# Side-chain swaps in a minibinder against a bacterial cytidylyltransferase

The target was a bacterial cytidylyltransferase.

Target sequence: MERKLVAAIACRNQGSRLYAKPIQNLNVQNGIRIIDNIISCLRTLKSIDEIVLGISEGLENEIFKRIANEKNIRFITGDENDVLSRLIQAGEIVGATDIFRITSESPFLFFEKVEEAWEIHKLENSDATFMDGIIDGCGFEIISLQALRVSHEKGESKHRSELCTLYIRENHSKFKITKLNPPKELVRTDLRLTVDNPEDLSLCRTIYSHFQELVPRIPISEIVKFLDTNPKLKELVYQFTEIGYSTMYL

Starting binder sequence: PSQRVLDAIREFAKDQVYNGPNPADSLLALAARAREIAREEGYSDKQHNELLTFGFDAFEEFLERKRRQ

Computed backbone of the complex, before any changes:
Amino acid sequence: MERKLVAAIACRNQGSRLYAKPIQNLNVQNGIRIIDNIISCLRTLKSIDEIVLGISEGLENEIFKRIANEKNIRFITGDENDVLSRLIQAGEIVGATDIFRITSESPFLFFEKVEEAWEIHKLENSDATFMDGIIDGCGFEIISLQALRVSHEKGESKHRSELCTLYIRENHSKFKITKLNPPKELVRTDLRLTVDNPEDLSLCRTIYSHFQELVPRIPISEIVKFLDTNPKLKELVYQFTEIGYSTMYL
Amino acid sequence: PSQRVLDAIREFAKDQVYNGPNPADSLLALAARAREIAREEGYSDKQHNELLTFGFDAFEEFLERKRRQ
């Protein structure tokens, strides 16, 4: 059976703390949006066969269709509250066997591990491959499309949200799960690199600007070194780190 | 937020870019200033975050302008 890994990116502009997070400018000078940077990074990864947007219904999300067309990326439109169904549909329209899961609010992916993670996932014939404990916002998950379908069928509304692997994690004995260890230097509960608050966006803009020569493949280890030598930048988002860490805990 | 408040935070951001000690301290000062204004105006969390977003956008605009000089 041939395996096809597809990056399915759930997209919506609604947010309680920061509106339109995926289209916020990561680099204002050149008009680079968070989602632009994510797509550019994914396109450097040979394991990713295709990128598909899972767009939420609503006029406020129509811009994602324009972005998909401009970047020659396919998309689906689906229910705002059923993120899991949008990811499944995104995989289905391109014949995916497995989904590469990252959020549209996480500008800095730990890209160096993706090829290894995919090869191990295939070798183990896993339903899901997780790399828990990495800095909030830098991680990814690899999940078989069939495991996502089971999760949708058997789960409740909480399992269909942005925590799309929650059913699998709560029912680990029913799935073949591979767990990878992040590098020790990237296990940092005091750091956060996801965008949910205006302060997060400002921090991520500062990081992007500092490492512009390395875009779209900024090593997370270099970001860690930069933040450790600039503790005031860590202070900017520190109030959000504990909550972010607790929602990652499994 | 009112235009008066938006003008105030924009001027503060400008001052921090051109006269502040460094970007990290200036961002903290801008966040603190926005928090102070939100308290004085009785802003909801949503209004507070709108003010922060506007201020940080202005900061980035002035920072880019400064880099080009």
């Amino acid at each position: 059976m041939e395996r096809k890994l597809v990056a399915a990116i759930a997209c919506r502009n609604q947010g309680s703390r920061l509106y339109a997070k995926p289209i916020q400018n990561l680099n204002v000078q050149n008009g680079i949006r968070i989602i632009d940077n994510i797509i550019s990074c994914l396109r450097t990864l040979k394991s990713i066969d295709e990128i598909v947007l899972g767009i939420s219904e609503g006029l406020e999300n129509e811009i994602f269709k324009r972005i998909a067309n401009e970047k020659n990326i396919r998309f689906i439109t689906g229910d705002e509250n059923d993120v899991l169904s949008r990811l499944i549909q995104a995989g289905e329209i391109v014949g995916a066997t497995d989904i590469f899961r990252i959020t549209s609010e996480s500008p800095f992916l730990f890209f160096e591990k993706v090829e290894e993670a995919w090869e191990i996932h295939k070798l183990e014939n896993s339903d899901a491959t997780f790399m828990d404990g990495i800095i909030d916002g830098c991680g990814f998950e690899i999940i078989s499309l069939q495991a996502l379908r089971v999760s949708h069928e058997k789960g409740e509304s909480k399992h269909r949200s942005e925590l799309c692997t929650l059913y699998i994690r709560e029912n680990h004995s029913k799935f073949k799960i591979t767990k990878l260890n992040p590098p020790k230097e990237l296990v940092r509960t005091d750091l956060r690199l996801t965008v949910d608050n205006p302060e997060d966006l400002s921090l991520c803009r500062t990081i992007y600007s500092h490492f512009q020569e390395l875009v779209p493949r900024i090593p997370i280890s270099e970001i860690v070194k930069f933040l450790d030598t600039n503790p005031k930048l860590k202070e900017l988002v520190y109030q959000f780190t504990e909550i972010g860490y607790s929602t990652m805990y499994l | 937020p009112s235009q008066r408040v938006l003008d105030a935070i924009r001027e503060f951001a400008k001052d921090q870019v051109y006269n502040g000690p460094n970007p990290a301290d200036s961002l903290l000062a801008l966040a603190a200033r926005a928090r102070e204004i939100a308290r004085e105006e009785g802003y909801s969390d949503k209004q507070h975050n709108e003010l922060l977003t506007f201020g940080f956008d202005a900061f980035e605009e002035f920072l880019e302008r400064k880099r080009r000089q």

All structures and effects on binding described here were computed, and none was measured in an experiment.

## Helices 2 and 3 and the target's Val28, Gln29 and Lys232

The first step changed serine 26 to alanine in the binder's helix 2, and predicted binding was reduced. Neither side chain had a lasting contact with the target, so the interface offered no explanation. The starting sequence remained the working design.

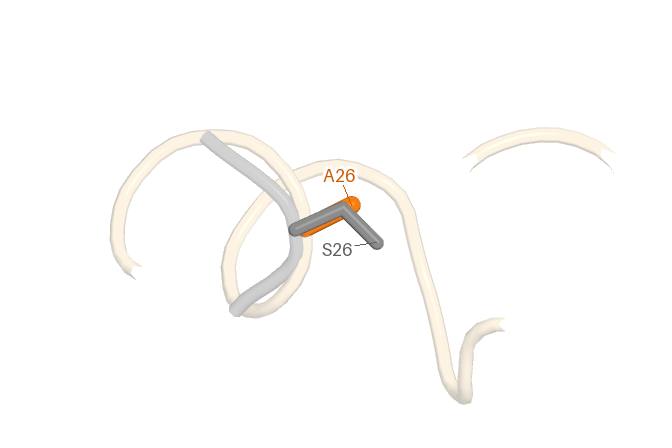
Serine 26 to alanine, with the old side chain gray and the new one orange; target residues, blue in close-ups, are too distant to appear here. Dashes in these pictures mark polar contacts in a single prediction; some don't hold up in repeat predictions, and the text doesn't count them.

Swapping glutamate 60 to valine, in helix 3, had a strongly negative predicted effect. The glutamate had rested against the target's Val28 and Arg205, whereas the variant could not be placed reliably on the target. A short, branched side chain may have lacked both the reach and the charge to suit the arginine.

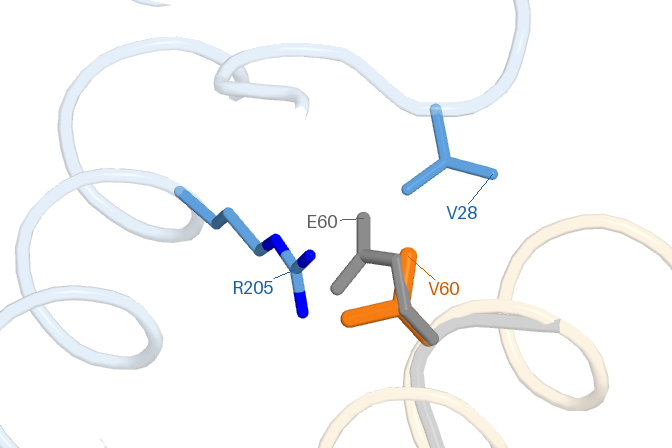
Glutamate 60 to valine, overlaid on the earlier design's pose beside target Val28 and Arg205.

One turn along helix 3, glutamate 64 to alanine greatly improved predicted binding and entered the working design. Both residues lay against the target's Gln29, so no new partner accounted for the gain. Alanine favors helices, and it may also have spared the cost of stripping water from a carboxylate at the interface.

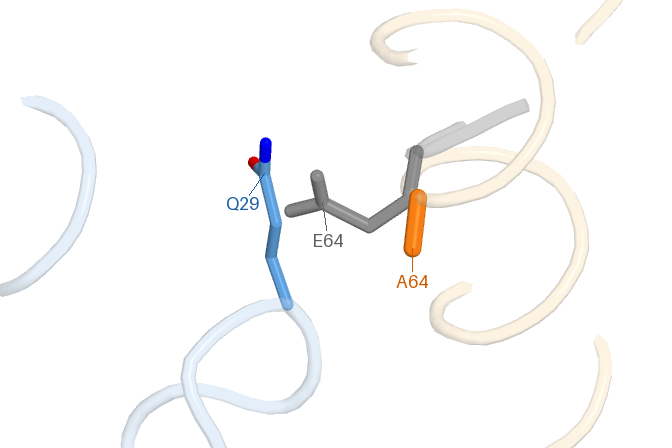
Glutamate 64 to alanine, next to target Gln29.

In helix 2, leucine 28 to proline improved predicted binding and was carried forward. The leucine had touched the target's Lys232, Glu235 and Leu236, of which proline kept only Lys232. Nearby, binder Ala24 gained a contact with target Asn230, while binder Leu27 lost its contact with Leu236. Proline usually disturbs a helix, and these contacts did not readily explain the benefit.

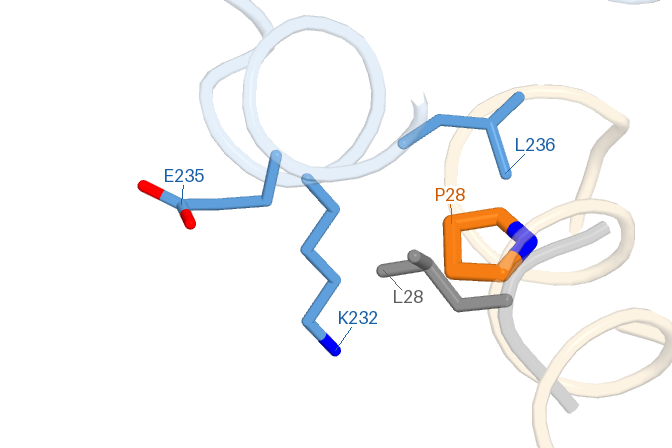
Leucine 28 to proline, with target Lys232, Glu235 and Leu236.

Arginine 65 to glutamate, in helix 3, left predicted binding essentially unchanged and was not kept. Neither residue engaged the target consistently, which probably explains why even a reversal of charge mattered so little.

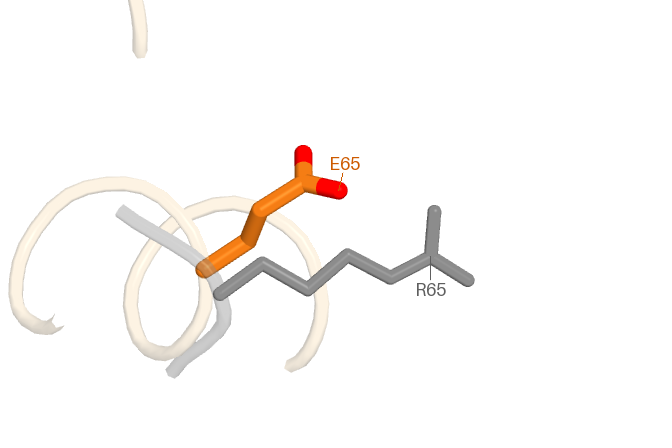
Arginine 65 to glutamate, with no target residue near enough to show.

## Helix 3 along the target's Pro198 to Arg205

Predicted binding was sharply reduced when the next step changed leucine 52 to phenylalanine. Leucine had sat against the target's Pro198; the ring kept that contact and also reached Glu199, while binder Ala24 parted from target Asn230. The larger, more rigid side chain may have crowded this spot and altered how the binder sat. Leucine stayed.

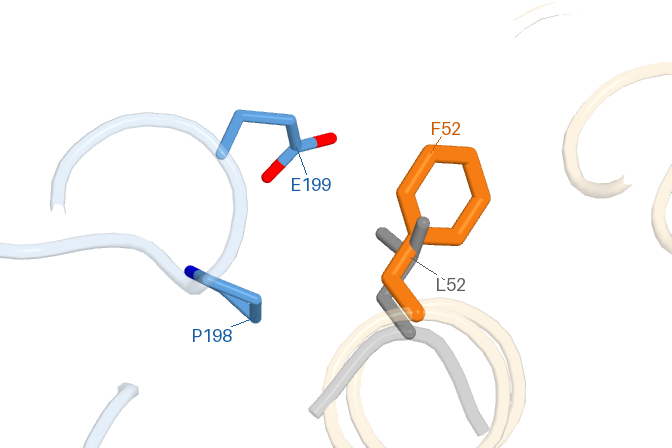
Leucine 52 to phenylalanine, beside target Pro198 and Glu199.

Glutamate 60 to methionine reduced predicted binding by a wide margin. Methionine met the same target residues as glutamate, Val28 and Arg205, so reach alone was apparently not enough. Taken with the valine result, this suggested that the position needed a negative charge near the arginine, or at least a polar tip, although the glutamate formed no modelled salt bridge.

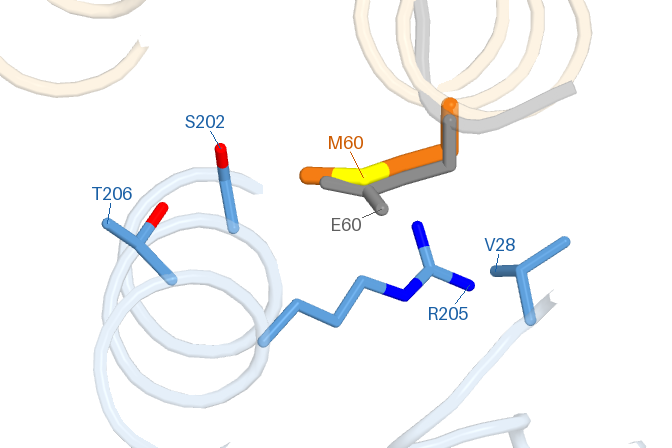
Glutamate 60 to methionine, among target Val28, Ser202, Arg205 and Thr206.

For aspartate 57 to valine, the predicted effect was negative. The aspartate had formed a salt bridge with the target's Arg205, which valine only grazed. Two other interactions also disappeared: the salt bridge from binder Asp25 to target Lys232, and the contact of binder Arg67 with target Gln29. Leaving Arg205 without its charged partner was the likeliest cause, and aspartate was retained.

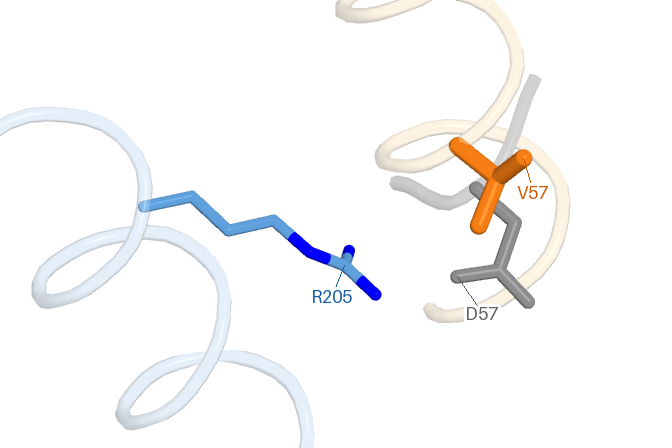
Aspartate 57 to valine, facing target Arg205.

One step combined asparagine 49 to arginine with arginine 68 to leucine, toward opposite ends of helix 3, and the predicted effect was about neutral. Arg49 preserved the asparagine's contact with target Pro198 and extended to Arg17 in a target loop. Leu68, like the arginine before it, merely brushed target Gln29, and binder Arg67 lost its contact with that residue. The swaps may each have been harmless or may have offset one another; neither was adopted.

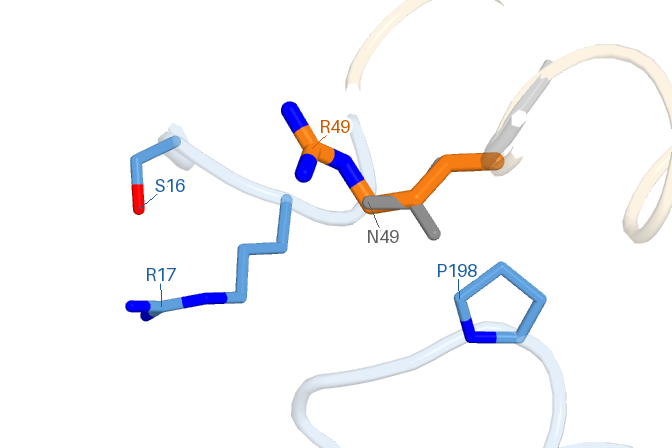
Asparagine 49 to arginine, with target Ser16, Arg17 and Pro198.

## The start of helix 2 and its neighbors on helix 3

With aspartate 25 to glutamate, in helix 2, predicted binding was practically unchanged, and the working design kept aspartate. The extra methylene preserved the charge, but the salt bridge to the target's Lys232 gave way to a glancing contact. That ion pair therefore seemed to contribute little, as is common when water competes for both charges.

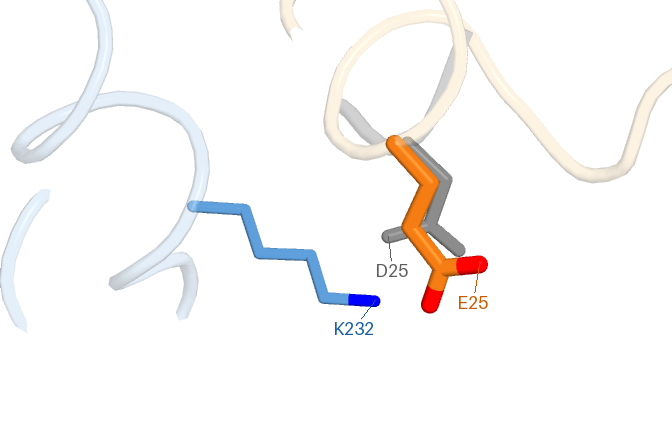
Aspartate 25 to glutamate, near target Lys232.

Proline 23 to isoleucine in helix 2, together with histidine 48 to lysine in helix 3, had a positive predicted effect, and both joined the working design. Pro23 had lightly touched the target's Thr206 and Leu233, while Ile23 skimmed only Thr206. Position 48 had no stable target contact before or after.

Elsewhere, binder Leu27 returned to target Leu236 and binder Arg35 formed a salt bridge with target Glu199. The binder's Asp25 lost its bridge to target Lys232, and its Arg67 came away from target Gln29. A small resettling of helix 2 might have underlain the gain, but neither swap could be credited separately.

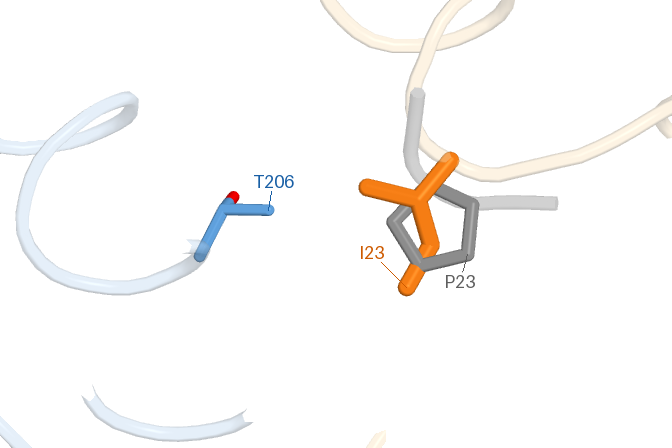
Proline 23 to isoleucine, alongside target Thr206.

Pairing aspartate 25 to asparagine with phenylalanine 56 to glycine greatly reduced predicted binding. Position 25 stayed in marginal contact with the target's Lys232. In the middle of helix 3, however, the phenylalanine had covered target Pro198, Glu199 and Ser202; glycine scarcely reached Ser202 and Arg205, and the binder shifted on the target. Losing the ring, and putting a flexible residue into a helix, probably did most of the damage, though that swap was never tested alone.

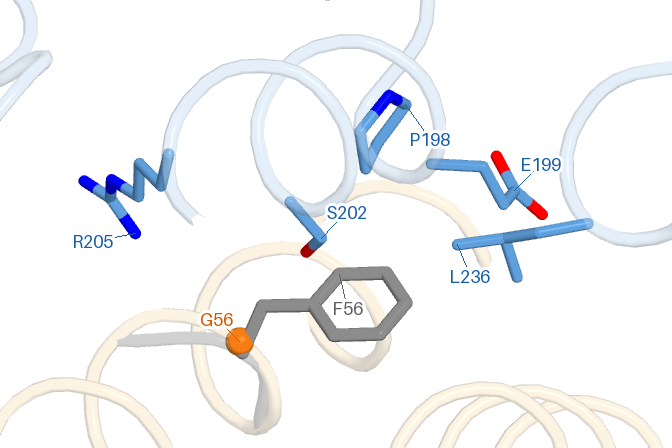
Phenylalanine 56 to glycine, surrounded by target Pro198, Glu199, Ser202, Arg205 and Leu236.

## The target-facing side of helix 2

Changing aspartate 25 to tryptophan reduced predicted binding. The indole lay against the target's Lys232, which aspartate had hardly touched in the working design, and binder Ile23 settled more closely on target Thr206. These added contacts did not explain the loss. Perhaps a bulky, largely nonpolar ring was poorly suited to a position where small or acidic side chains could stay hydrated.

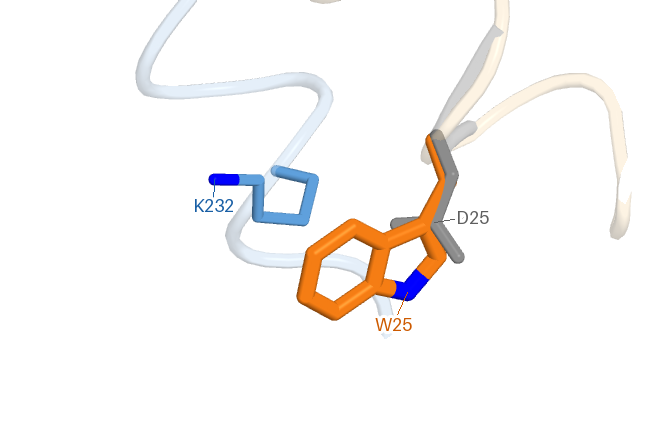
Aspartate 25 to tryptophan, beside target Lys232.

The next step joined lysine 14 to tyrosine, in helix 1, with the reversal of proline 28 to leucine, and predicted binding was about the same. Neither residue at position 14 held a contact with the target. Leu28 again spanned target Lys232, Glu235 and Leu236, where proline had met only the lysine. Binder Ala24 also came against Lys232, binder Asp25 regained its salt bridge there, and binder Asn49 hydrogen-bonded to the backbone of target Arg17.

The extra contacts brought no net benefit, so the working design kept Lys14 and Pro28. Proline's earlier advantage may have depended on the surrounding sequence, or the tyrosine may have masked its loss.

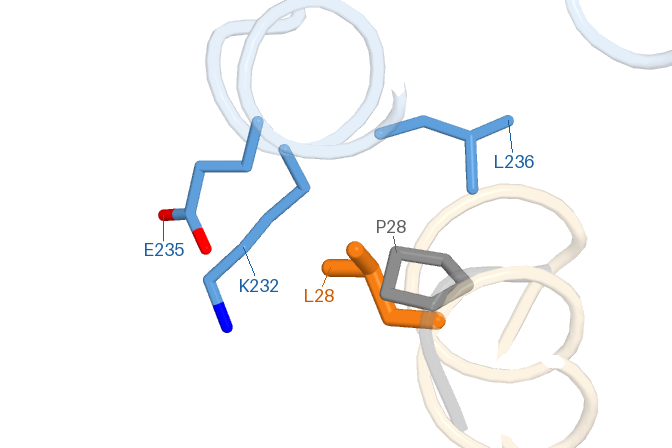
Proline 28 to leucine, opposite target Lys232, Glu235 and Leu236.

The predicted effect of alanine 24 to leucine was negative. Alanine had nestled against the target's Leu233, and leucine added a contact with Asn230. Binder Asp25 recovered its salt bridge to target Lys232, but binder Leu27 lost target Leu236, as though the extra bulk had nudged helix 2 out of place.

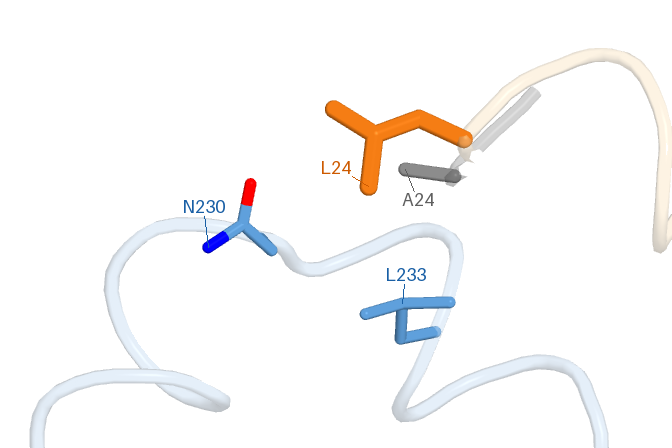
Alanine 24 to leucine, with target Asn230 and Leu233.

At the same position, alanine 24 to phenylalanine reduced predicted binding. The ring reached the target's Phe226 and Asn230 as well as alanine's partner Leu233, and this time binder Leu27 kept its contact. What the two swaps shared was added size, which suggested that the spot suited a small residue. Alanine stayed.

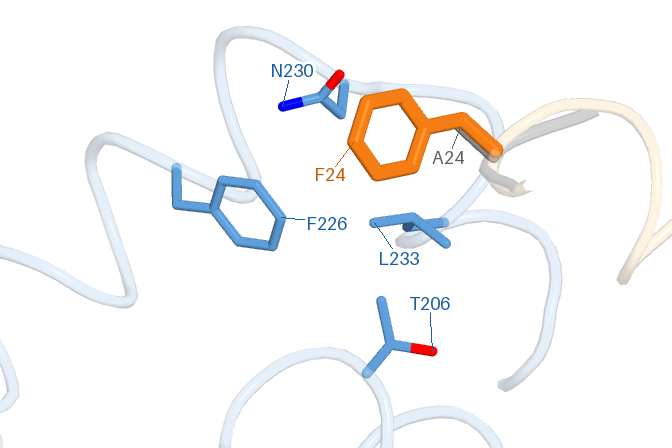
Alanine 24 to phenylalanine, among target Thr206, Phe226, Asn230 and Leu233.

Farther along helix 2, arginine 35 to asparagine had no appreciable predicted effect and was not taken up. Arginine's salt bridge to the target's Glu199 vanished, and asparagine found no regular partner. The bridge thus appeared dispensable, and was unlikely to explain the gain in the step where it first formed.

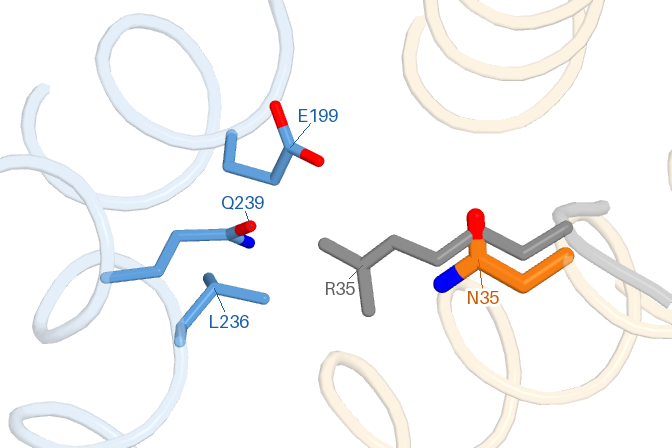
Arginine 35 to asparagine, with target Glu199, Leu236 and Gln239.

## The interface as a whole

The best design of the series carried four swaps: proline 23 to isoleucine, leucine 28 to proline, histidine 48 to lysine and glutamate 64 to alanine. Its predicted binding was greatly improved over the start, and its interface was modelled with confidence.

Final binder sequence: PSQRVLDAIREFAKDQVYNGPNIADSLPALAARAREIAREEGYSDKQKNELLTFGFDAFEEFLARKRRQ

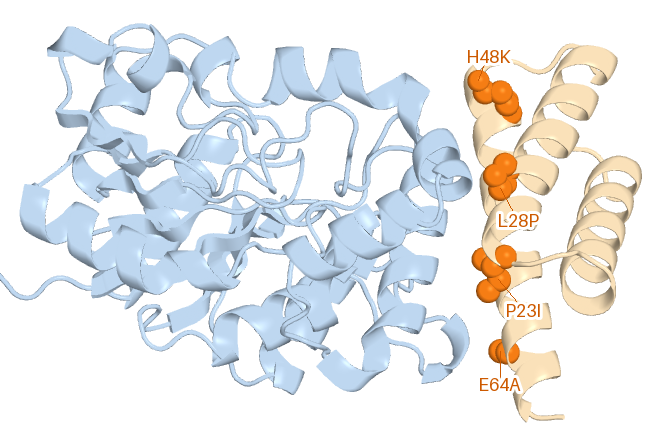
The final complex, with the target pale blue, the binder pale orange and the side chains that differ from the start as orange spheres.

The predictions favored a binder anchored by helix 3. They preferred leucine to a larger ring at position 52, against target Pro198, and appeared to need the broad face of Phe56 over target Pro198, Glu199 and Ser202. Near target Arg205 they favored the acidic Asp57 and Glu60, while against target Gln29 a small, neutral Ala64 was much better than glutamate. Binder Asn49 on target Pro198 and a hydrogen bond from binder Arg67 to target Ser209 completed this face, though neither was probed alone.

On helix 2, the predictions favored a small Ala24 against target Leu233, accompanied by Leu27 on target Leu236 and Pro28 on target Lys232, with the case for proline less certain. The salt bridges from binder positions 25 and 35 seemed optional. The changes to avoid were hydrophobic replacements at 57 and 60, added bulk at 24 and 52, tryptophan at 25, alanine at 26 and, probably, removal of the ring at 56. Matching size and charge to each spot was a better guide to predicted binding than touching more of the target.